Designing a nanobody against a glutaredoxin-like protein

Our target is glutaredoxin-like protein C5orf63 homolog isoform X1, from Gigantopelta aegis: MGLFKCIMVTAVSVRVITRRVRIISRLFCHKSSNSTRRLPTVTLYTKHPCSLCDDAKHQLKPFSNRFHLEEVDITDPENKHWFEKYCYDIPVFHFEGKFLMKHKVNLQDFESALTKFETLSEQLNG

Our starting nanobody is: QVQLVETGGGLVQPGGSLRLSCTASGFSFEFYYITWYRQAPGKQRELVAVISAGGGGPNYTDSVRGRFTISRDNTKNMVYLQMNSLKPEDTAVYYCNVFLDDSWGQGTQVTVSS

Structure prediction before any mutation:
């Protein structure tokens, strides 16, 4: 979720030299004050109800502006593979597809993964 | 554990092209952020290119931008690195990996020499 606010501004430049007037219209995109890099996707494998899953989500709220949360309900029929894999392990978190943690949130591992992703993104944009 | 296999390396002249392939056994790439790294003799492993799951666009380090193209084919469970306009500086062992995985495969050697 990046919010780039493009403000289209036509710049009219009038140069009056002797007997001619030239109008130059330019289109520019003005990004909002904070350019936003792509946020990493964190996937929570869960079900409803799941109090441990709710507690885990609550613990990650301080980082909510640094990742995008996707939830996968393992009880949905289309998610049979995940049900078979994780039904005794939820909540399970993947970070950009890679298993990260289960049962309880490990804040140190989570913030380390965020920092590694952010560092990689800087290297690519640098 | 994630197990990835890199293939497609070889010896090529400057200006030539190679296509590297990355595949996995035992899991689907569909949901993974896949990276290519390379390591030249005596240097640290360095990031080359990335491709995200689902639709995030590919991205590249400056030294390869415009010459290398990363792509994926989820139906074949493959990630590719097309390398064009190769230079001697591109000589390295190339590795693909899942982001955050500390395990590395054998890699594939790319040698650019006349």
């Amino acid at each position: 979720m990046g919010l780039f606010k493009c403000i289209m501004v036509t710049a009219v430049s009038v140069r009056v030299i002797t007997r001619r007037v030239r109008i130059i219209s330019r289109l520019f995109c003005h990004k909002s004050s904070n350019s936003t890099r792509r946020l990493p996707t964190v996937t929570l494998y869960t079900k409803h109800p799941c109090s441990l899953c709710d507690d885990a989500k609550h613990q990650l709220k301080p980082f909510s502006n640094r990742f995008h949360l996707e939830e996968v309900d393992i009880t949905d029929p289309e998610n049979k593979h995940w049900f078979e894999k994780y039904c005794y392990d939820i909540p399970v978190f993947h970070f950009e597809g890679k298993f990260l943690m289960k049962h309880k949130v490990n804040l140190q591992d989570f913030e380390s993964a965020l920092t590694k992703f952010e560092t990689l993104s800087e290297q690519l944009n640098g | 554990q994630v197990q990835l296999v890199e293939t497609g390396g070889g010896l090529v002249q400057p200006g030539g092209s190679l296509r590297l392939s990355c595949t996995a056994s035992g899991f689907s790439f569909e949901f993974y952020y896949i990276t290519w790294y390379r390591q030249a003799p005596g240097k640290q492993r360095e990031l080359v290119a990335v491709i995200s799951a689902g639709g995030g666009g590919p991205n590249y380090t400056d030294s390869v931008r415009g010459r290398f193209t990363i792509s994926r084919d989820n139906t074949k469970n493959m990630v590719y690195l097309q390398m064009n306009s190769l230079k001697p500086e591109d000589t390295a062992v190339y590795y693909c990996n899942v982001f955050l995985d500390d395990s590395w495969g054998q890699g594939t050697q790319v040698t650019v020499s006349s």

The site combines the target's strand and loop residues from Phe95 to Lys98 with a helical face bearing Ala113, Lys116, Phe117, Leu120 and Leu124. The nanobody meets it with all three CDR loops and some framework. Numbering is sequential along each chain, not by an antibody scheme.

Every structure and outcome here is computed, with no affinity measurement behind it. Mutations are always in the binder, and each mutant is made from, and compared with, the running best.

1. N59D on the target: a large predicted improvement. In CDR2, Asp59 rests against the target's Leu124 just as Asn59 does, while framework Leu47 gains contact with the target's Gln123. These modest changes hardly explain so large a gain. This becomes the running best.

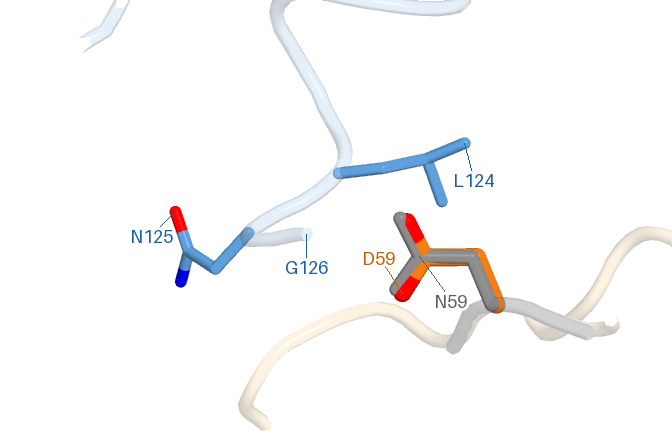
N59D near target Leu124, Asn125 and Gly126, with the old side chain gray, the new one orange and target residues blue. Only one of the repeated predictions is pictured each time, with dashes for its possible hydrogen bonds; the text follows the consensus of the predictions, so the two can differ.

2. The V50K+V98I+L100M mutant's predicted grip is far looser than before, and we drop it. No reliable pose emerges. Val50 in CDR2 normally touches the target's Leu124, so a charge there may be costly, but the two CDR3 mutations could also contribute.

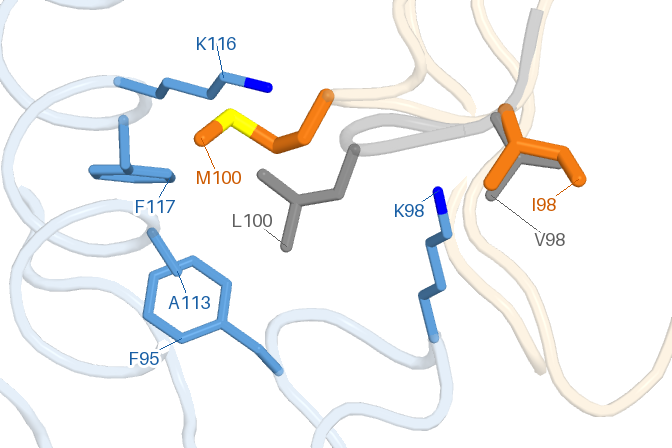
L100M and V98I with target Phe95, Lys98, Ala113, Lys116 and Phe117.

3. Here's what Y32F+L100V+D101G does to this binder: it sharply lowers predicted affinity. All three original side chains touch the target's Lys98, and all three get smaller. Lost packing is a plausible cause, though we have no trustworthy pose to check.

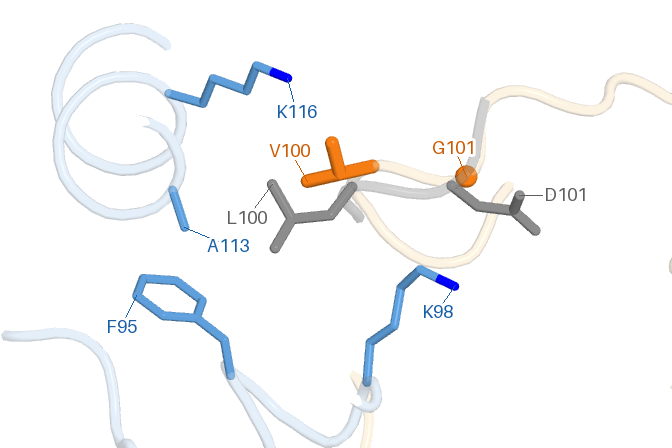
L100V and D101G, laid onto the earlier pose, with target Phe95, Lys98, Ala113 and Lys116.

4. What F31N+Y33L is expected to do to binding is strengthen it. In CDR1, position 31 only grazes the target either way. Leu33 keeps tyrosine's backbone hydrogen bond to the target's Glu96 and its packing against Glu96, Phe117 and Leu120, so a ring seems unnecessary. Elsewhere, Ser52 gains a hydrogen bond to the target's Arg38, and Val98 eases away from Lys98. We carry both mutations forward, unable to divide the credit.

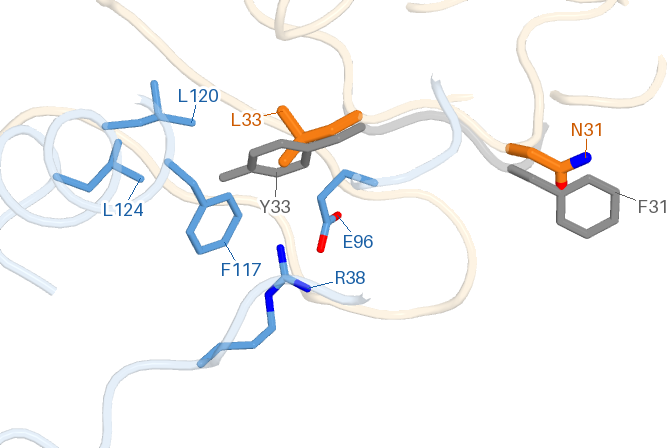
Y33L and F31N with target Arg38, Glu96, Phe117 and Leu120.

5. Here is the call for Y32G+F99R: predicted binding is far down. The model cannot place this mutant with confidence. Gly32 removes the side chain lying on the target's Gly97 and Lys98. Arg99 brings positive charge to a spot bordered by the target's Phe95, Phe117, Leu120 and positive Lys116. Either could do the damage.

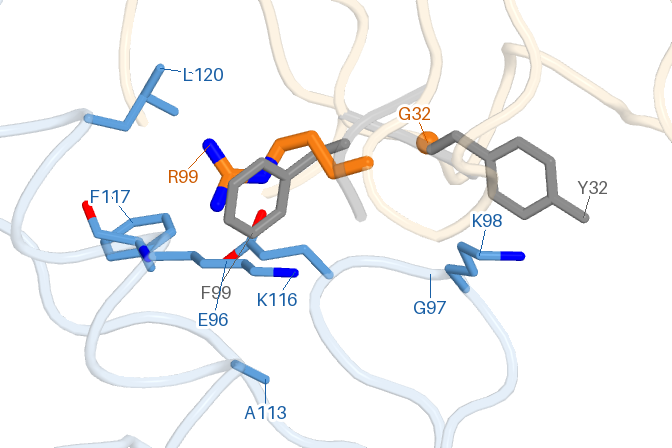
F99R and Y32G, laid onto the earlier pose, with target Gly97, Lys98, Lys116, Phe117 and Leu120.

6. Y32F+L33G+L100K on the target: a severe predicted impairment. Again the pose is uncertain. Gly33 gives up the leucine covering the target's Phe117 and Leu120, and Lys100 puts a positive charge where Leu100 touches two target lysines. Both are likelier suspects than the lost hydroxyl at 32.

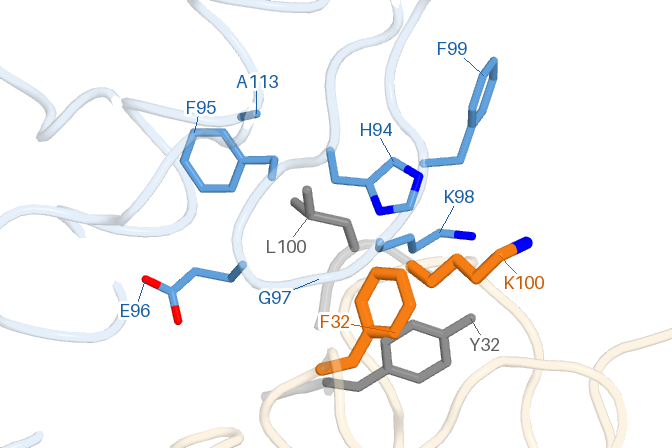
L100K and Y32F, laid onto the earlier pose, with target Phe95, Gly97, Lys98 and Ala113.

7. The Y32P+F99I mutant's modelled grip is about as tight as before. Pro32 still lies on the target's Gly97 and Lys98. Ile99 holds on to Phe95 and Phe117 but loses Lys116 and Leu120. Meanwhile the binder's Phe29 reaches the target's His81 and Trp82, and Glu30 reaches His94, perhaps compensating. The running best stays.

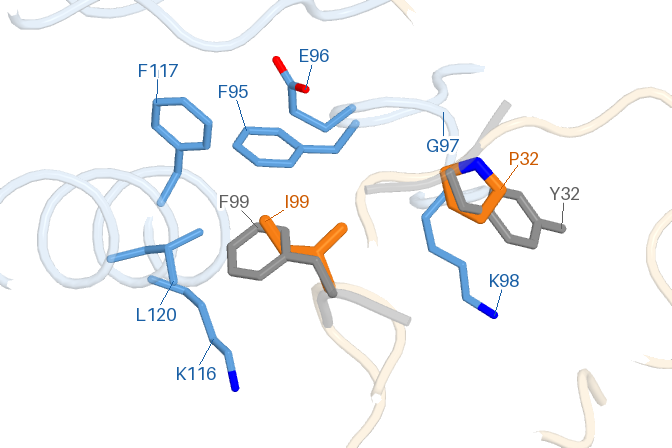
F99I and Y32P with target Phe95, Gly97, Lys98 and Phe117.

8. Here's what N31Y+L33W+T35N does to this binder: it greatly lowers expected affinity, leaving no dependable pose. Asn31 and Thr35 only brush the target, whereas Leu33 sits against its Glu96, Phe117 and Leu120. Tryptophan may be too bulky there, though this mutant cannot isolate that.

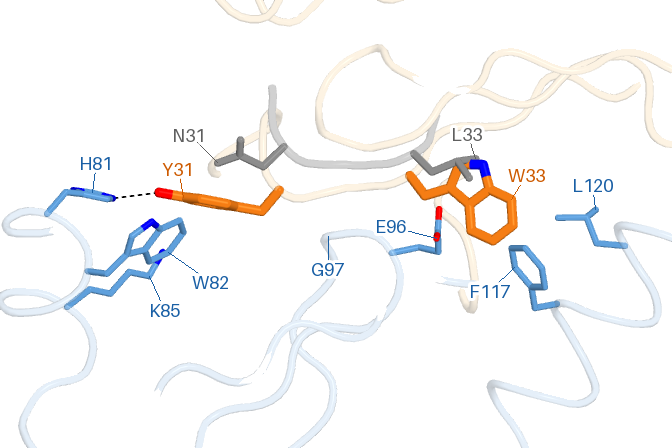
L33W and N31Y with target Trp82, Glu96, Gly97, Phe117 and Leu120.

9. What L33F+V98Y+L100I does to predicted binding is weaken it greatly. Phe33 keeps leucine's contacts, and Tyr98 adds packing on the target's Lys98 and a hydrogen bond to the Phe95 backbone. But Ile100 loses its packing on Phe95, Lys98 and Lys116, keeping Ala113 and making a backbone hydrogen bond to Lys116. The binder's Leu47 also leaves Gln123. The new hydrogen bonds apparently cannot make up for the lost packing.

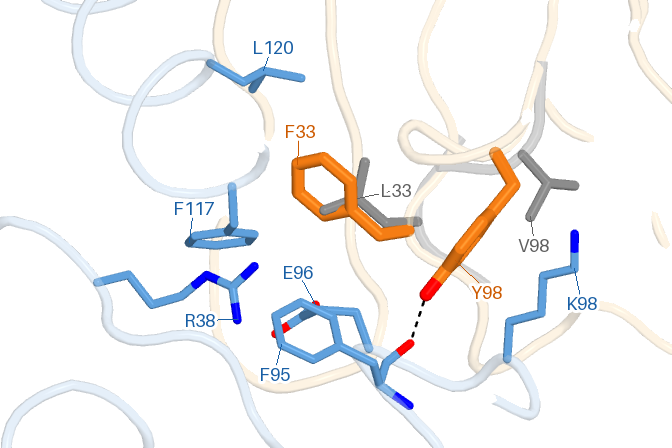
L33F and V98Y with target Phe95, Glu96, Lys98, Phe117 and Leu120.

10. Here is the call for S28A+Y32L+G55D: predicted binding is up. Leu32 takes over tyrosine's contacts with the target's Gly97 and Lys98. Unlike serine, Ala28 settles against the target's Trp82, while the binder's Phe27 gains His81 and Trp82, and Val98 regains Lys98. Asp55, like glycine, makes no lasting contact. The wider nonpolar footprint of CDR1 may explain the gain, and all three mutations join the running best.

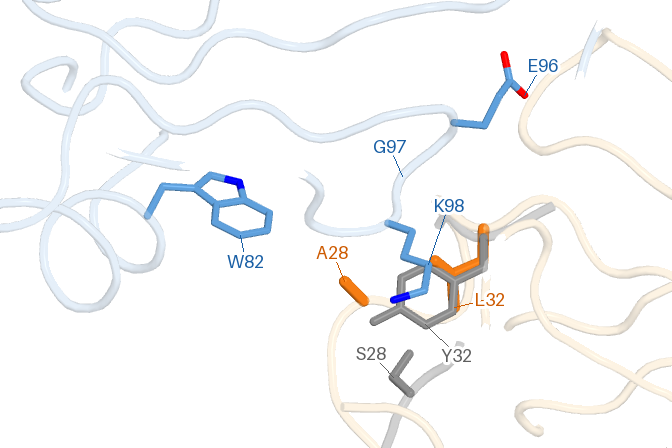
Y32L and S28A with target Trp82, Gly97 and Lys98.

11. D59G+D101N on the target: probably a wash. Gly59 now only skims the target's Leu124, and Asn101 leans on Lys98 as aspartate does. Neither negative charge seems essential here. We keep the running best.

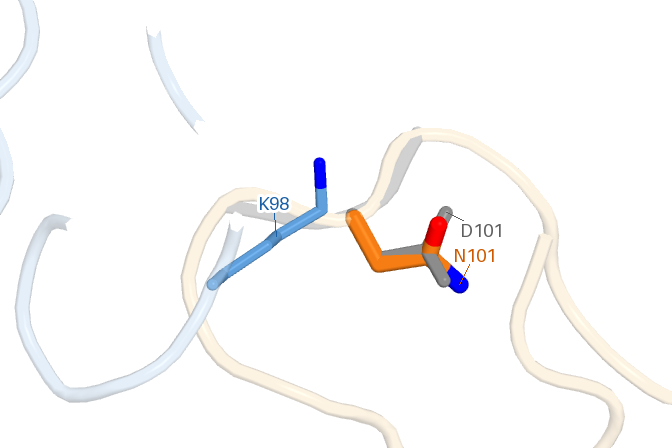
D101N beside target Lys98.

12. The L32Y+S52A+P58T mutant's computed grip is looser than before. Tyr32 meets the same target residues as leucine. Ala52, lacking a hydroxyl, loses the hydrogen bond to the target's Arg38 and touches Ser35 instead, while Thr58, unlike proline, brushes target residues 33 to 35. The binder's Leu33 also loses Leu120. Either loss could account for the decline.

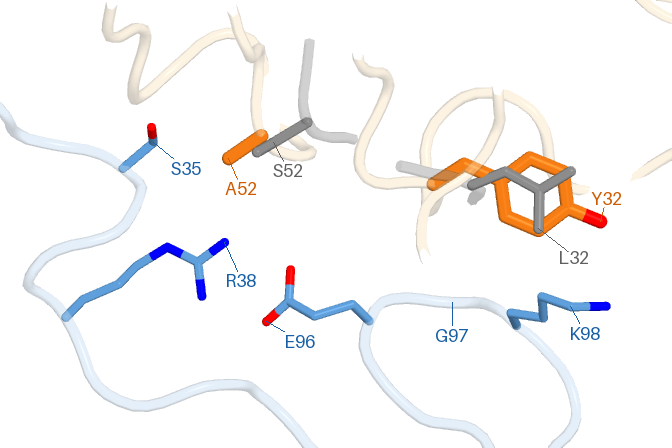
L32Y and S52A with target Ser35, Arg38, Gly97 and Lys98.

13. Here's what F27W+V98E+F99W does to this binder: it lowers predicted affinity steeply. Glu98 forms a salt bridge with the target's Lys98, and Trp99 gains Glu96, Ala113 and a backbone hydrogen bond to Lys116, while losing Leu120. However, Trp27 comes off the target, Leu33 stops packing on Glu96, and Leu100 loses Phe95 and Lys116. The larger ring at 99 may be displacing its neighbours.

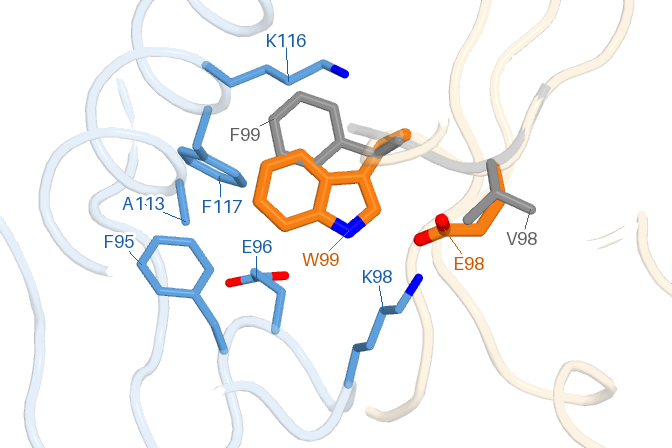
F99W and V98E with target Phe95, Glu96, Lys98, Lys116 and Phe117, the old binder laid onto the new pose.

14. What F27Q+V50Q+F99E is predicted to do to binding is weaken it drastically. No convincing pose is found. Three hydrophobic side chains turn polar or charged: those facing the target's Trp82, its Leu120 and Leu124, and its Phe95 and Phe117. Such surfaces presumably offer little in return for stripping water from polar groups.

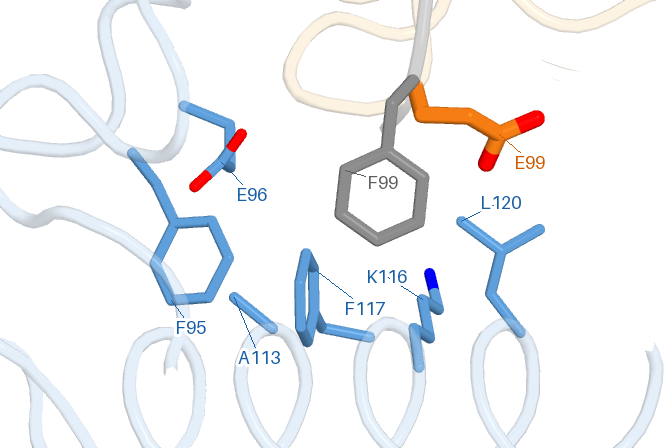
F99E, laid onto the earlier pose, with target Phe95, Lys116, Phe117 and Leu120.

15. Here is the call for F27W alone: predicted binding is flat. Trp27 keeps the target's His81 and trades Trp82 for Lys85. This edge accepts either ring, so F27W by itself is unlikely to explain mutant 13. We stay with Phe27.

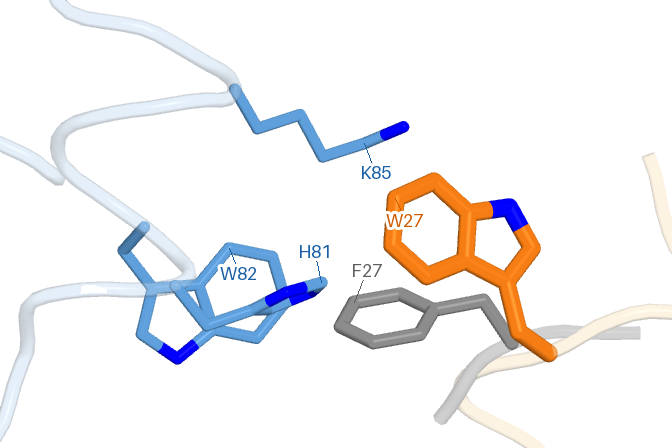
F27W with target His81, Trp82 and Lys85.

16. F27T+L100P on the target: a probable impairment. Thr27 loses the target's His81 and Trp82. Pro100 replaces all of leucine's packing with a backbone hydrogen bond to Lys116. The binder's Asp101 and Asp102 form salt bridges with Lys98 and Lys116 respectively, but Val98 and Asp101 no longer pack on Lys98. Again, polar gains seem a poor exchange for packing.

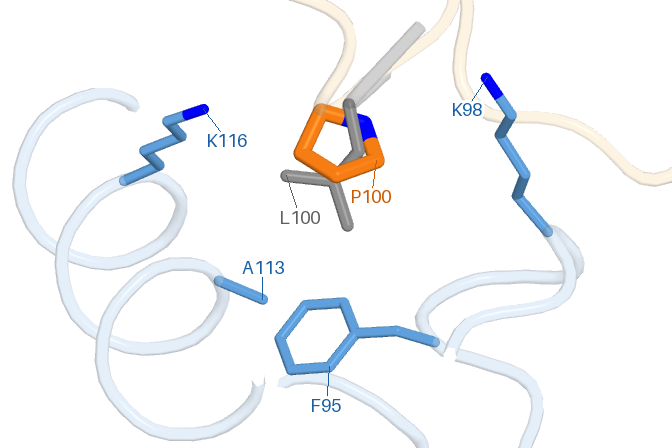
L100P with target Phe95, Lys98, Ala113 and Lys116.

17. The D59N mutant's predicted grip is essentially no tighter or looser than before. Either residue touches the target's Leu124. This reverses our first mutation at no clear cost, suggesting that its benefit depends on the surrounding sequence. Asp59 stays.

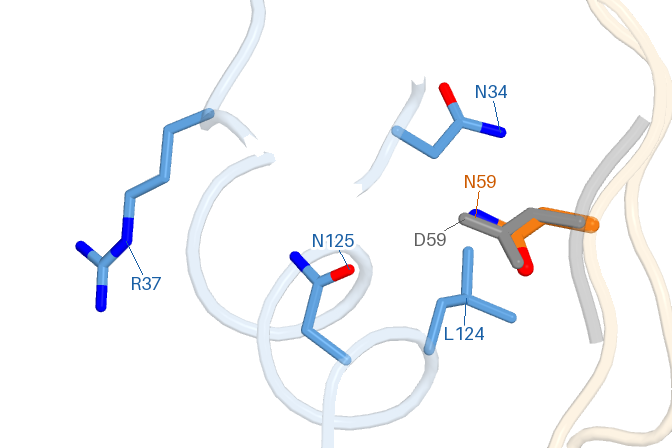
D59N with target Asn34, Arg37, Leu124 and Asn125.

18. Here's what A28G+D59K does to this binder: it leaves expected affinity about unchanged. Gly28 loses the target's Trp82, while Lys59 keeps Leu124 and adds a hydrogen bond to the Gly126 backbone. These effects may cancel, or both may be small. The running best stands.

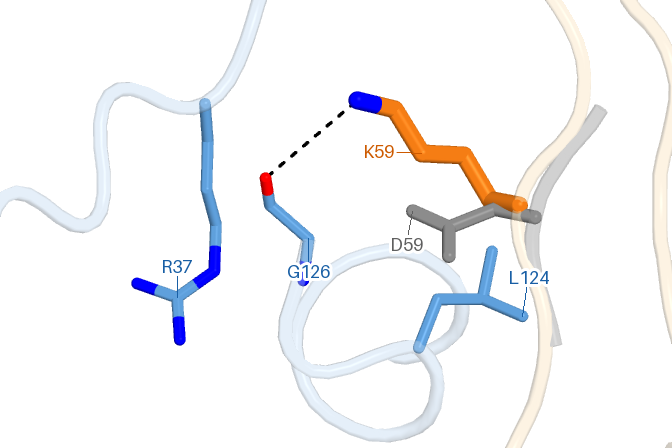
D59K with target Arg37, Leu124 and Gly126.

The overall best is mutant 10, carrying S28A+F31N+Y32L+Y33L+G55D+N59D. It has a confidently modelled interface and is predicted to bind far better than the start: QVQLVETGGGLVQPGGSLRLSCTASGFAFENLLITWYRQAPGKQRELVAVISAGDGGPDYTDSVRGRFTISRDNTKNMVYLQMNSLKPEDTAVYYCNVFLDDSWGQGTQVTVSS

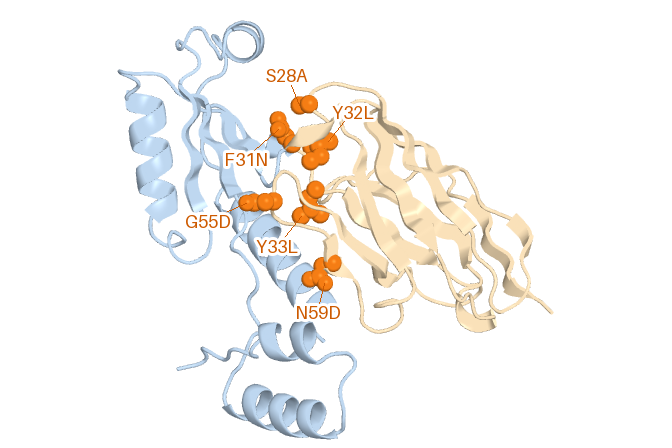
The whole final complex, target pale blue and binder pale orange, with side chains that differ from the start as orange spheres.

So what does this target want? The predictions favor broad nonpolar packing. On the target's Phe95 and the helical face, they favor the binder's Leu33, Phe99 and Leu100, with Leu47 and Val50 covering Leu120 and Leu124. Isoleucine at 99 is tolerated in one pairing, whereas every mutant replacing Leu100 fares worse, though none changes it alone.

Around that core, they favor leucine at 32 against the target's Gly97 and Lys98, where tyrosine and proline also fit, and an aromatic ring at 27 against His81. The supporting hydrogen bonds run from the binder's Ser52 to Arg38 and from its Arg65 to the Leu124 backbone. Position 59 accepts varied side chains in the later designs.

Judging from combined mutations, the predictions argue against charged or strongly polar residues at 50, 99 and 100, glycine at 32 or 33, tryptophan at 33 or 99, and any salt bridge or hydrogen bond bought at the expense of core packing.